The target is a winged helix DNA-binding domain-containing protein.

Target sequence: MSEDGFDLIIHAPNRLKICALLDSVERAEFGVVQERLGVSASVLSKHVGVLMDAGYVRQDKAVRDTRQRVWLLLTSAGREAYRGHVAALHEIVAQASEPAVGGGDA

Starting antibody Fv, numbered sequentially along each chain: VH: EVQLVQSGAEVKKPGASVKVSCKASGYNFALSVVHWVRQAPGQGLEWIGYIRGLTGRTTYRRKFQGRVTMTADTSTSTVYMELSSLRSEDTAVYYCARINHNLGALAYWGQGTLVTVSS VL: DVQVTQSPSSLSASVGDRVTITCRSSQSIDNDFAWLYFSWYLHKPGKAPQLLIYEASSRLSGVPDRFSGSGSGTDFTLTISSLQPEDFATYYCQQDDDLRLTFGQGTKVEIK

Structure prediction before any mutation:
Amino acid sequence: MSEDGFDLIIHAPNRLKICALLDSVERAEFGVVQERLGVSASVLSKHVGVLMDAGYVRQDKAVRDTRQRVWLLLTSAGREAYRGHVAALHEIVAQASEPAVGGGDA
Amino acid sequence: EVQLVQSGAEVKKPGASVKVSCKASGYNFALSVVHWVRQAPGQGLEWIGYIRGLTGRTTYRRKFQGRVTMTADTSTSTVYMELSSLRSEDTAVYYCARINHNLGALAYWGQGTLVTVSS
Amino acid sequence: DVQVTQSPSSLSASVGDRVTITCRSSQSIDNDFAWLYFSWYLHKPGKAPQLLIYEASSRLSGVPDRFSGSGSGTDFTLTISSLQPEDFATYYCQQDDDLRLTFGQGTKVEIK
Repeated sequence: MSEDGFDLIIHAPNRLKICALLDSVERAEFGVVQERLGVSASVLSKHVGVLMDAGYVRQDKAVRDTRQRVWLLLTSAGREAYRGHVAALHEIVAQASEPAVGGGDA
Repeated sequence: EVQLVQSGAEVKKPGASVKVSCKASGYNFALSVVHWVRQAPGQGLEWIGYIRGLTGRTTYRRKFQGRVTMTADTSTSTVYMELSSLRSEDTAVYYCARINHNLGALAYWGQGTLVTVSS
Repeated sequence: DVQVTQSPSSLSASVGDRVTITCRSSQSIDNDFAWLYFSWYLHKPGKAPQLLIYEASSRLSGVPDRFSGSGSGTDFTLTISSLQPEDFATYYCQQDDDLRLTFGQGTKVEIK
């Protein structure tokens, strides 16, 4: 899994934020995700569509008090991919943060 | 237009392997999942597993774990399903298929590939 | 793993008859979102399966209105209100649980 953890589908600002939010909960209402990201419904819907095509996010609908509500959740594959992506980012950052030695005393 | 075009029919002997291809067009192959489903003569549809085009990550039905290998080639927008240690029971038509996520269902199917396993 | 039991395995009917096919899932899907990923397919020899019903009850565009789906919880039904000669086929239900797919065993509908 060297660079397999780094995931180009997830590595976009809005998609990373979507995955991060959904990883912290079992599911979240579309409007809540939209509010937290501060984007339009159309922008959120586009990014959710990309994640759904990848099999990382599912859209579930529930009817409560005769109103349809749309919920978003990570699939098992999506949660695994998101966490693998975060781990890959941490490795990149950790390597770049290693202090210089030797000539660095100058 | 979404299209899935599969390789041609194959005849194999027991114990051999077969590799079926599925070439995708009309959508972003790298960003999506391809499912594989088969139907043996006189039997129903049976799900085998799926592969994600960009990452090559797979999930297989437990029955096929250890005998099936799926791979993807993003440069040609093609996925492959290889089934090893073939038996006569593996004689079937093999389909690749893709979910339309707005529908939550398999809306796009390849034309099918007949694999015959006989002595 | 989710199992889906479909019945009957086969049936014979005349043109104009009402036909009912049922599927029962081993998992309850009482508004826990799994019903949204329940679908019905038609399959004719020599052709790929064709999607008919998605989200348990929604007809795919172009599917005649004699086809209807219903159900919730563990029980789902496909109804053909007035059988036509072109409806001779095998029908499958399918449940999708976290991208793992399970098909019913199939119902072969034969026209008398």

All structures here are computer models, and the effects on binding are predicted from them rather than measured.

## Candidate 1

What happens when heavy Y50R replaces an aromatic ring in CDR-H2 with a positively charged side chain?

Prediction: The mutation is expected to reduce affinity, and the starting design remains the template. Both tyrosine and arginine only graze target A77, so the contacts do not explain the loss. The ring may help support the antibody's own loops.

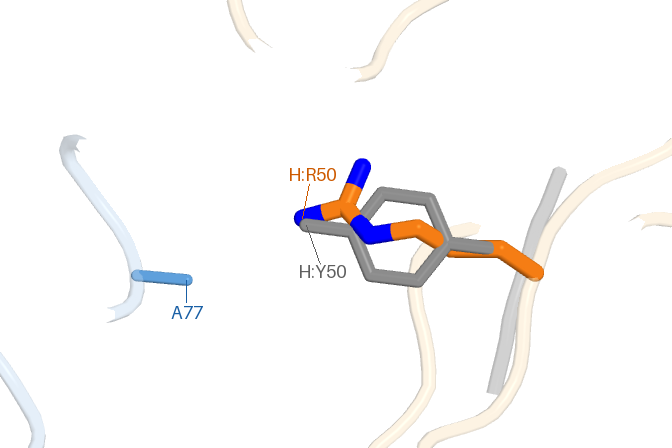
Heavy Y50R is shown near target A77, with the old side chain in gray, the new one in orange and the target residue in blue. These views use one predicted model apiece and draw its polar contacts as dashes; the text follows the consensus of the predictions, so the two can differ.

## Candidate 2

How does the template respond to heavy H101S/light D96E, which alters both CDR3 loops?

Prediction: The pair is predicted to be severely damaging and is not kept. In the template, heavy H101 rests against target M52 and D53, while light D96 forms a salt bridge with target R58. The candidate cannot be placed reliably on the target, so its new contacts are unknown. Serine offers less packing surface than histidine, and glutamate holds the charge farther out than aspartate. Either mutation, or both, could be responsible.

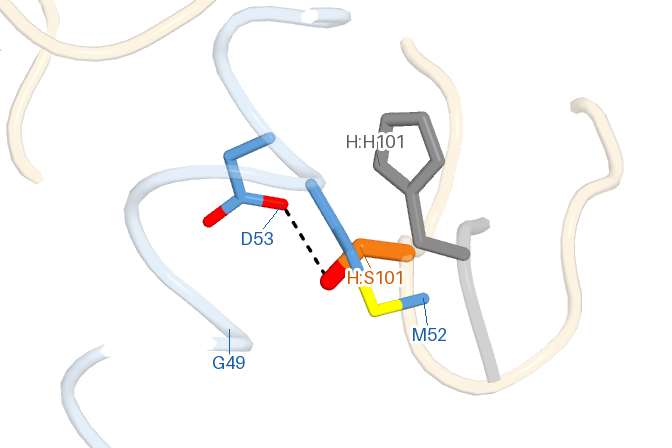
Heavy H101S is shown with target G49, M52 and D53.

## Candidate 3

What is the effect of heavy Y50G/light L36I, which removes one side chain and reshapes another?

Prediction: Affinity is expected to be greatly reduced, and the template is unchanged. Heavy Y50 has only marginal contact with target A77, whereas light L36 in CDR-L1 lies against target D60 and K61. No dependable binding arrangement emerges after the mutations. Glycine could leave a cavity and loosen CDR-H2, and isoleucine branches closer to the backbone than leucine, but their effects cannot be separated here.

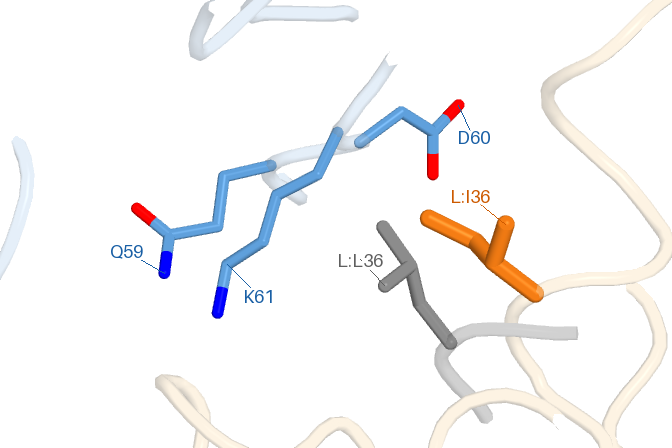
Light L36I is shown with target Q59, D60 and K61.

## Candidate 4

What follows from reversing a charge in CDR-L3 with light D96R?

Prediction: The reversal is predicted to be highly damaging, so light D96 stays. The aspartate pairs with target R58, and with arginine in its place the modelled complex becomes uncertain. A likely reason is that the mutation removes a salt bridge and brings a bulky positive group up to another positive group.

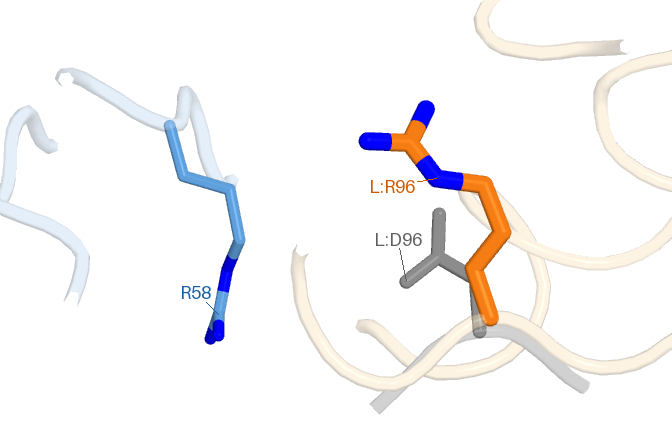
Light D96R is shown beside target R58.

## Candidate 5

Does heavy N102H, an exchange of amide for imidazole in CDR-H3, change the outlook for binding?

Prediction: It is expected to reduce affinity and is set aside. Heavy N102 has no consistent contact with the target, and the histidine variant gives no trustworthy pose. The contacts leave this result unexplained, although an effect on the shape of the loop is possible.

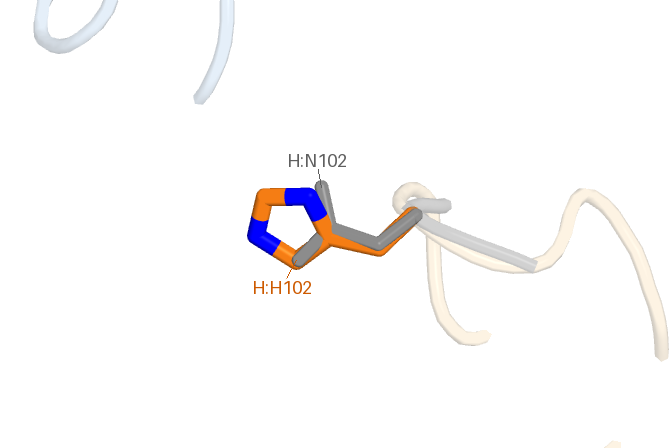
Heavy N102H is shown with no target residue close enough to be drawn.

## Candidate 6

How does light L99N fare, placing a polar side chain of similar size at a hydrophobic position in CDR-L3?

Prediction: The mutation is predicted to be advantageous, and this candidate becomes the template. Leucine simply sits against target G55. Asparagine makes hydrogen bonds to the backbone of target G55 and to target R58. Its amide can both donate and accept hydrogen bonds, which appears to suit this polar patch better than a hydrocarbon does.

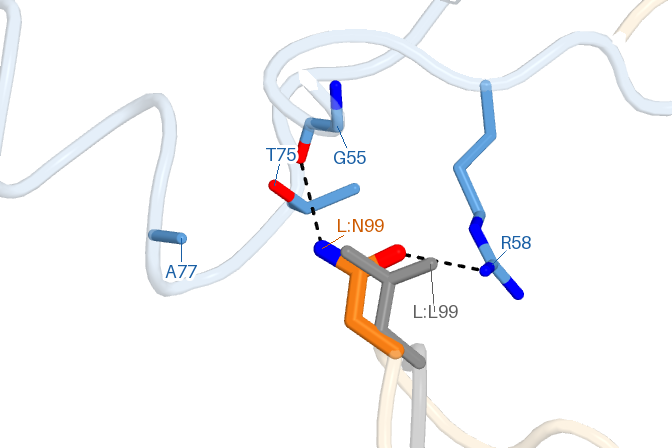
Light L99N is shown with target G55, R58, T75 and A77.

## Candidate 7

What does light N99S do by putting a shorter polar side chain at the same position?

Prediction: Serine is expected to reduce affinity sharply, so light N99 is retained. The asparagine bonds to target R58 and the backbone of target G55, while the serine variant has no reliable placement. Serine may be too short to reach these partners. That is at best a partial explanation, since leucine makes neither bond and still gives a well-defined complex.

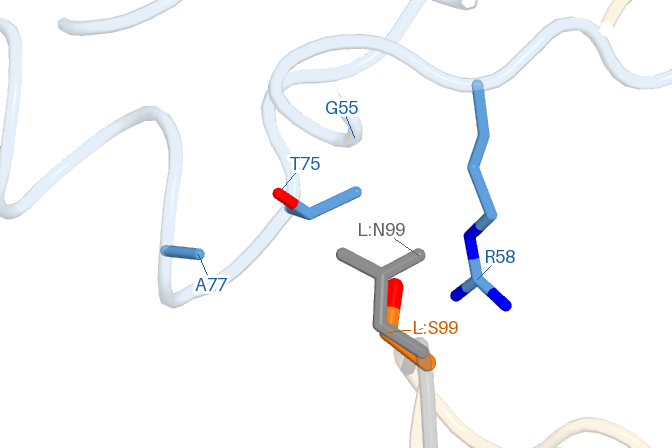
Light N99S is shown with target G55, R58, T75 and A77.

## Candidate 8

What results when heavy S32R brings a long, positive side chain into CDR-H1?

Prediction: The mutation is predicted to be strongly damaging and is dropped. Serine lies against target D53. Arginine keeps that contact and adds a salt bridge, but heavy R98 loses its own salt bridge to the same aspartate. The two arginines seem to compete for one partner, so the new bridge comes at the expense of an existing one that may be better placed.

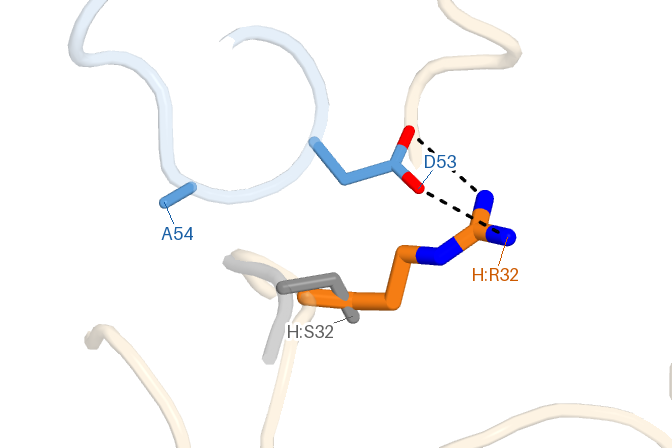
Heavy S32R is shown with target D53 and A54.

## Candidate 9

How do the two CDR-L1 mutations in light I29S/D32E affect the interface?

Prediction: Together they are expected to enhance affinity, and both enter the template. Neither original residue makes lasting contact with the target, nor does the new light S29. Light E32, however, forms a salt bridge with target R64, and neighboring light F33 picks up a contact with target W71 relative to the previous template. The extra reach of glutamate is a plausible cause, but neither mutation is tested alone, so the gain belongs to the pair.

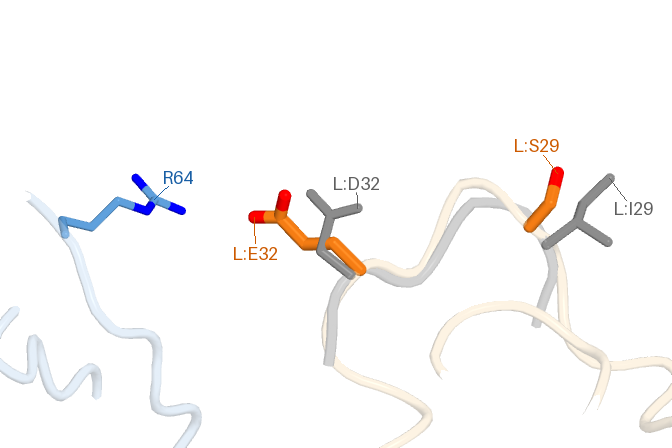
Light I29S/D32E is shown with target R64.

## Candidate 10

What is the outcome of heavy L31H/light Y37E, which changes the first CDR of each chain?

Prediction: A large reduction in affinity is expected, and neither mutation is carried forward. Heavy L31 shares a backbone-to-backbone hydrogen bond with target A54. Light Y37 lies against target R58 and hydrogen bonds to target D60 and the backbone of target Q59.

The mutated complex is too uncertain for its contacts to be read. Glutamate would remove the ring and put a negative charge near target D60. Histidine could in principle keep the backbone bond, but its side chain may also contribute to the loss.

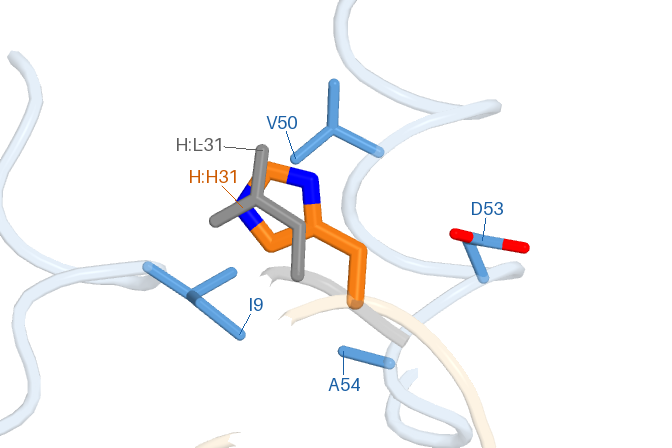
Heavy L31H is shown with target I9, V50, D53 and A54.

## Candidate 11

Does it matter if heavy R57H exchanges a CDR-H2 arginine for the shorter, mostly neutral histidine?

Prediction: The exchange is predicted to be tolerated, with no clear gain, so the template keeps heavy R57. Arginine forms a salt bridge with target D7 and a hydrogen bond to the backbone of target G5. Histidine holds no persistent contact, and the bridge between light E32 and target R64 also disappears. These interactions may contribute little overall, which is a further reason for caution in crediting that bridge for candidate 9.

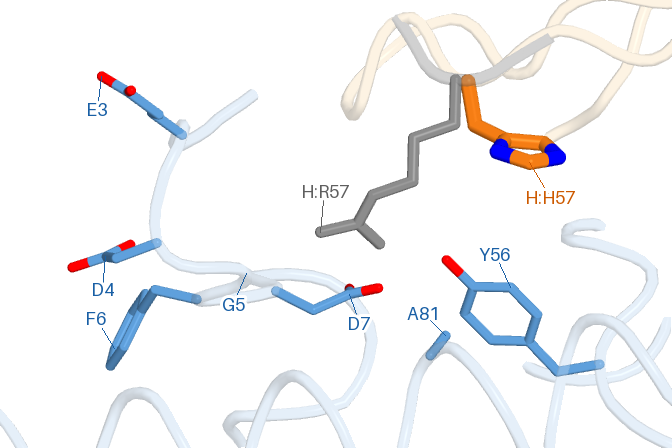
Heavy R57H is shown with nearby target residues including G5, D7, Y56 and A81.

## Candidate 12

What changes when heavy H101R places a full positive charge in CDR-H3?

Prediction: Affinity is expected to stay about the same, and the template stands. Both residues fit against target G49, M52 and D53. The histidine's hydrogen bond to target D53 becomes a salt bridge, while heavy S32 loses touch with that aspartate. Arginine appears to do much the same job as histidine, supplying both packing surface and a polar partner.

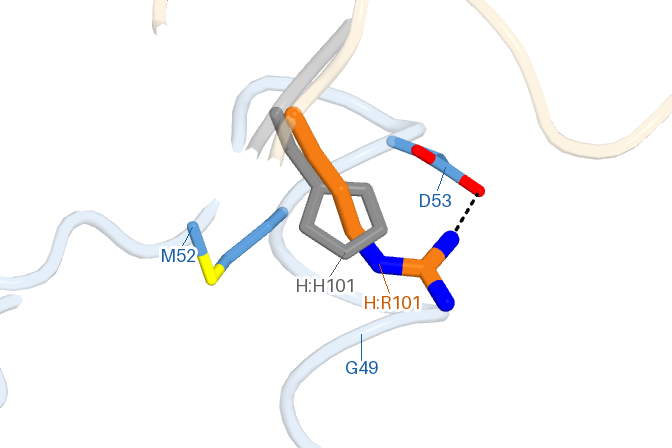
Heavy H101R is shown with target G49, M52 and D53.

## Candidate 13

How does heavy R52L, a switch from charged to hydrophobic in CDR-H2, compare with the template?

Prediction: Leucine is predicted to be advantageous and is adopted into the template. Arginine contacts target I9, A54 and Y56 and hydrogen bonds to the backbone of target A54. Leucine covers the same residues without that bond. Elsewhere, heavy R57 gains contact with target A81, and heavy S32 loses contact with target D53. This largely nonpolar patch probably favors a side chain that can cover it without the cost of partly burying a charge.

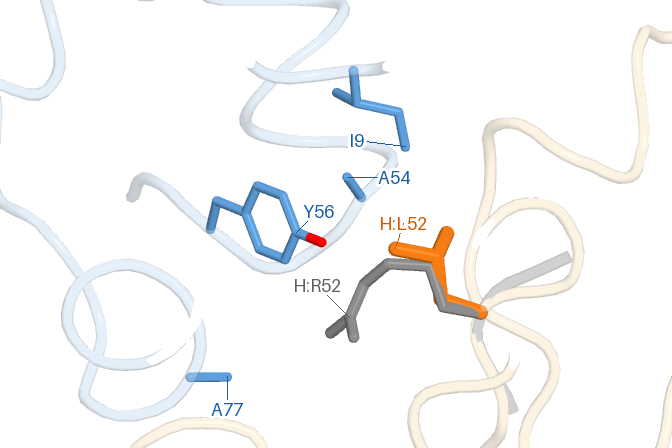
Heavy R52L is shown with target I9, A54, Y56 and A77.

## Candidate 14

What does the combination heavy H101R/light N99G do to this template?

Prediction: The pair is predicted to be tolerated but offers no advantage, and it is not kept. Heavy R101 preserves the packing against target G49, M52 and D53 and replaces the hydrogen bond to target D53 with a salt bridge. Light G99 gives up the asparagine's bond to the backbone of target G55, while heavy L54 gains contact with target L8.

The bond from light N99 therefore seems dispensable in this setting, though the other changes may compensate. The contacts do not show why glycine is accommodated here when serine fares so poorly in candidate 7.

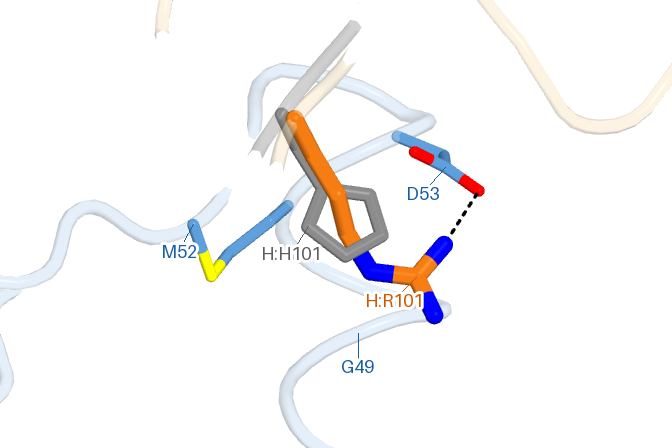
The heavy H101R mutation of this pair is shown with target G49, M52 and D53.

## Candidate 15

How does heavy H101R behave alone, now that the template carries heavy L52?

Prediction: Essentially no change in affinity is expected, so heavy H101 remains. Once again, contact with target G49, M52 and D53 is maintained, and a salt bridge to target D53 takes the place of a hydrogen bond. The similarity to candidate 14 suggests that light N99G has little effect alongside this arginine.

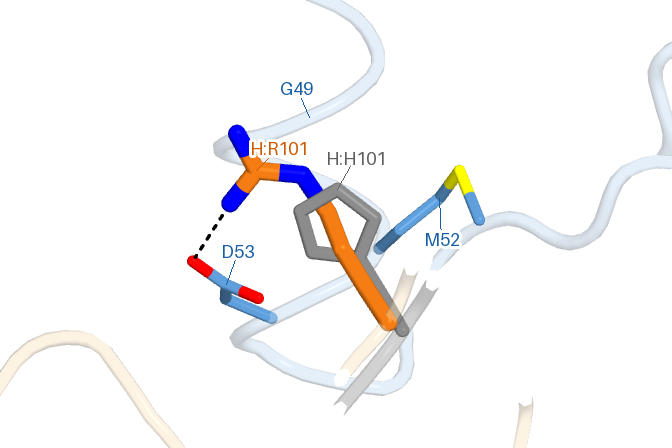
Heavy H101R is shown beside target G49, M52 and D53.

## The final design and what the target favors

The best design overall is candidate 13, which carries heavy R52L and light I29S/D32E/L99N. Its interface is modelled with confidence, and its affinity is predicted to be greatly enhanced over the start.

Final sequence: VH: EVQLVQSGAEVKKPGASVKVSCKASGYNFALSVVHWVRQAPGQGLEWIGYILGLTGRTTYRRKFQGRVTMTADTSTSTVYMELSSLRSEDTAVYYCARINHNLGALAYWGQGTLVTVSS VL: DVQVTQSPSSLSASVGDRVTITCRSSQSSDNEFAWLYFSWYLHKPGKAPQLLIYEASSRLSGVPDRFSGSGSGTDFTLTISSLQPEDFATYYCQQDDDNRLTFGQGTKVEIK

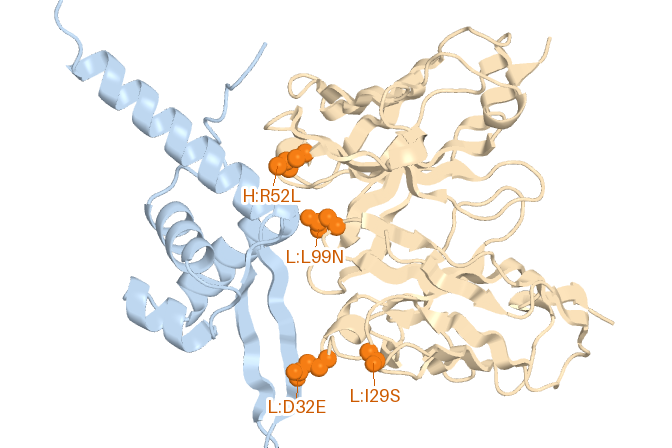
The whole final complex is shown with the target in pale blue, the binder in pale orange and the side chains that differ from the start as orange spheres.

On the heavy chain, the predictions favor hydrophobic side chains around target I9. Heavy L31, L52 and L54 all touch it, and heavy L52 also covers target A54 and Y56. The backbones of heavy L31 and V33 bond to target A54 and D53, respectively. Target D53 also takes a salt bridge from heavy R98 and a polar contact from heavy position 101, where histidine and arginine serve about equally.

On the light chain, the favored design sets acidic residues against the target's basic ones: light D96 with target R58, light E55 with target K61, and light E32, introduced together with light S29, with target R64. Light F33, L36 and Y37 provide aromatic and aliphatic packing along target R58 to K61, and light D98 bonds to target S76. Near target G55, asparagine is preferred to leucine or serine at light position 99, with glycine tolerated alongside heavy R101.

The predictions argue against arginine at light position 96, heavy position 32 or heavy position 50, and against histidine at heavy position 102. They also disfavor heavy H101S/light D96E, heavy Y50G/light L36I and heavy L31H/light Y37E, each judged only as a pair. Overall, they favor matching each side chain to its patch of the target, since an added salt bridge alone does not reliably raise predicted affinity.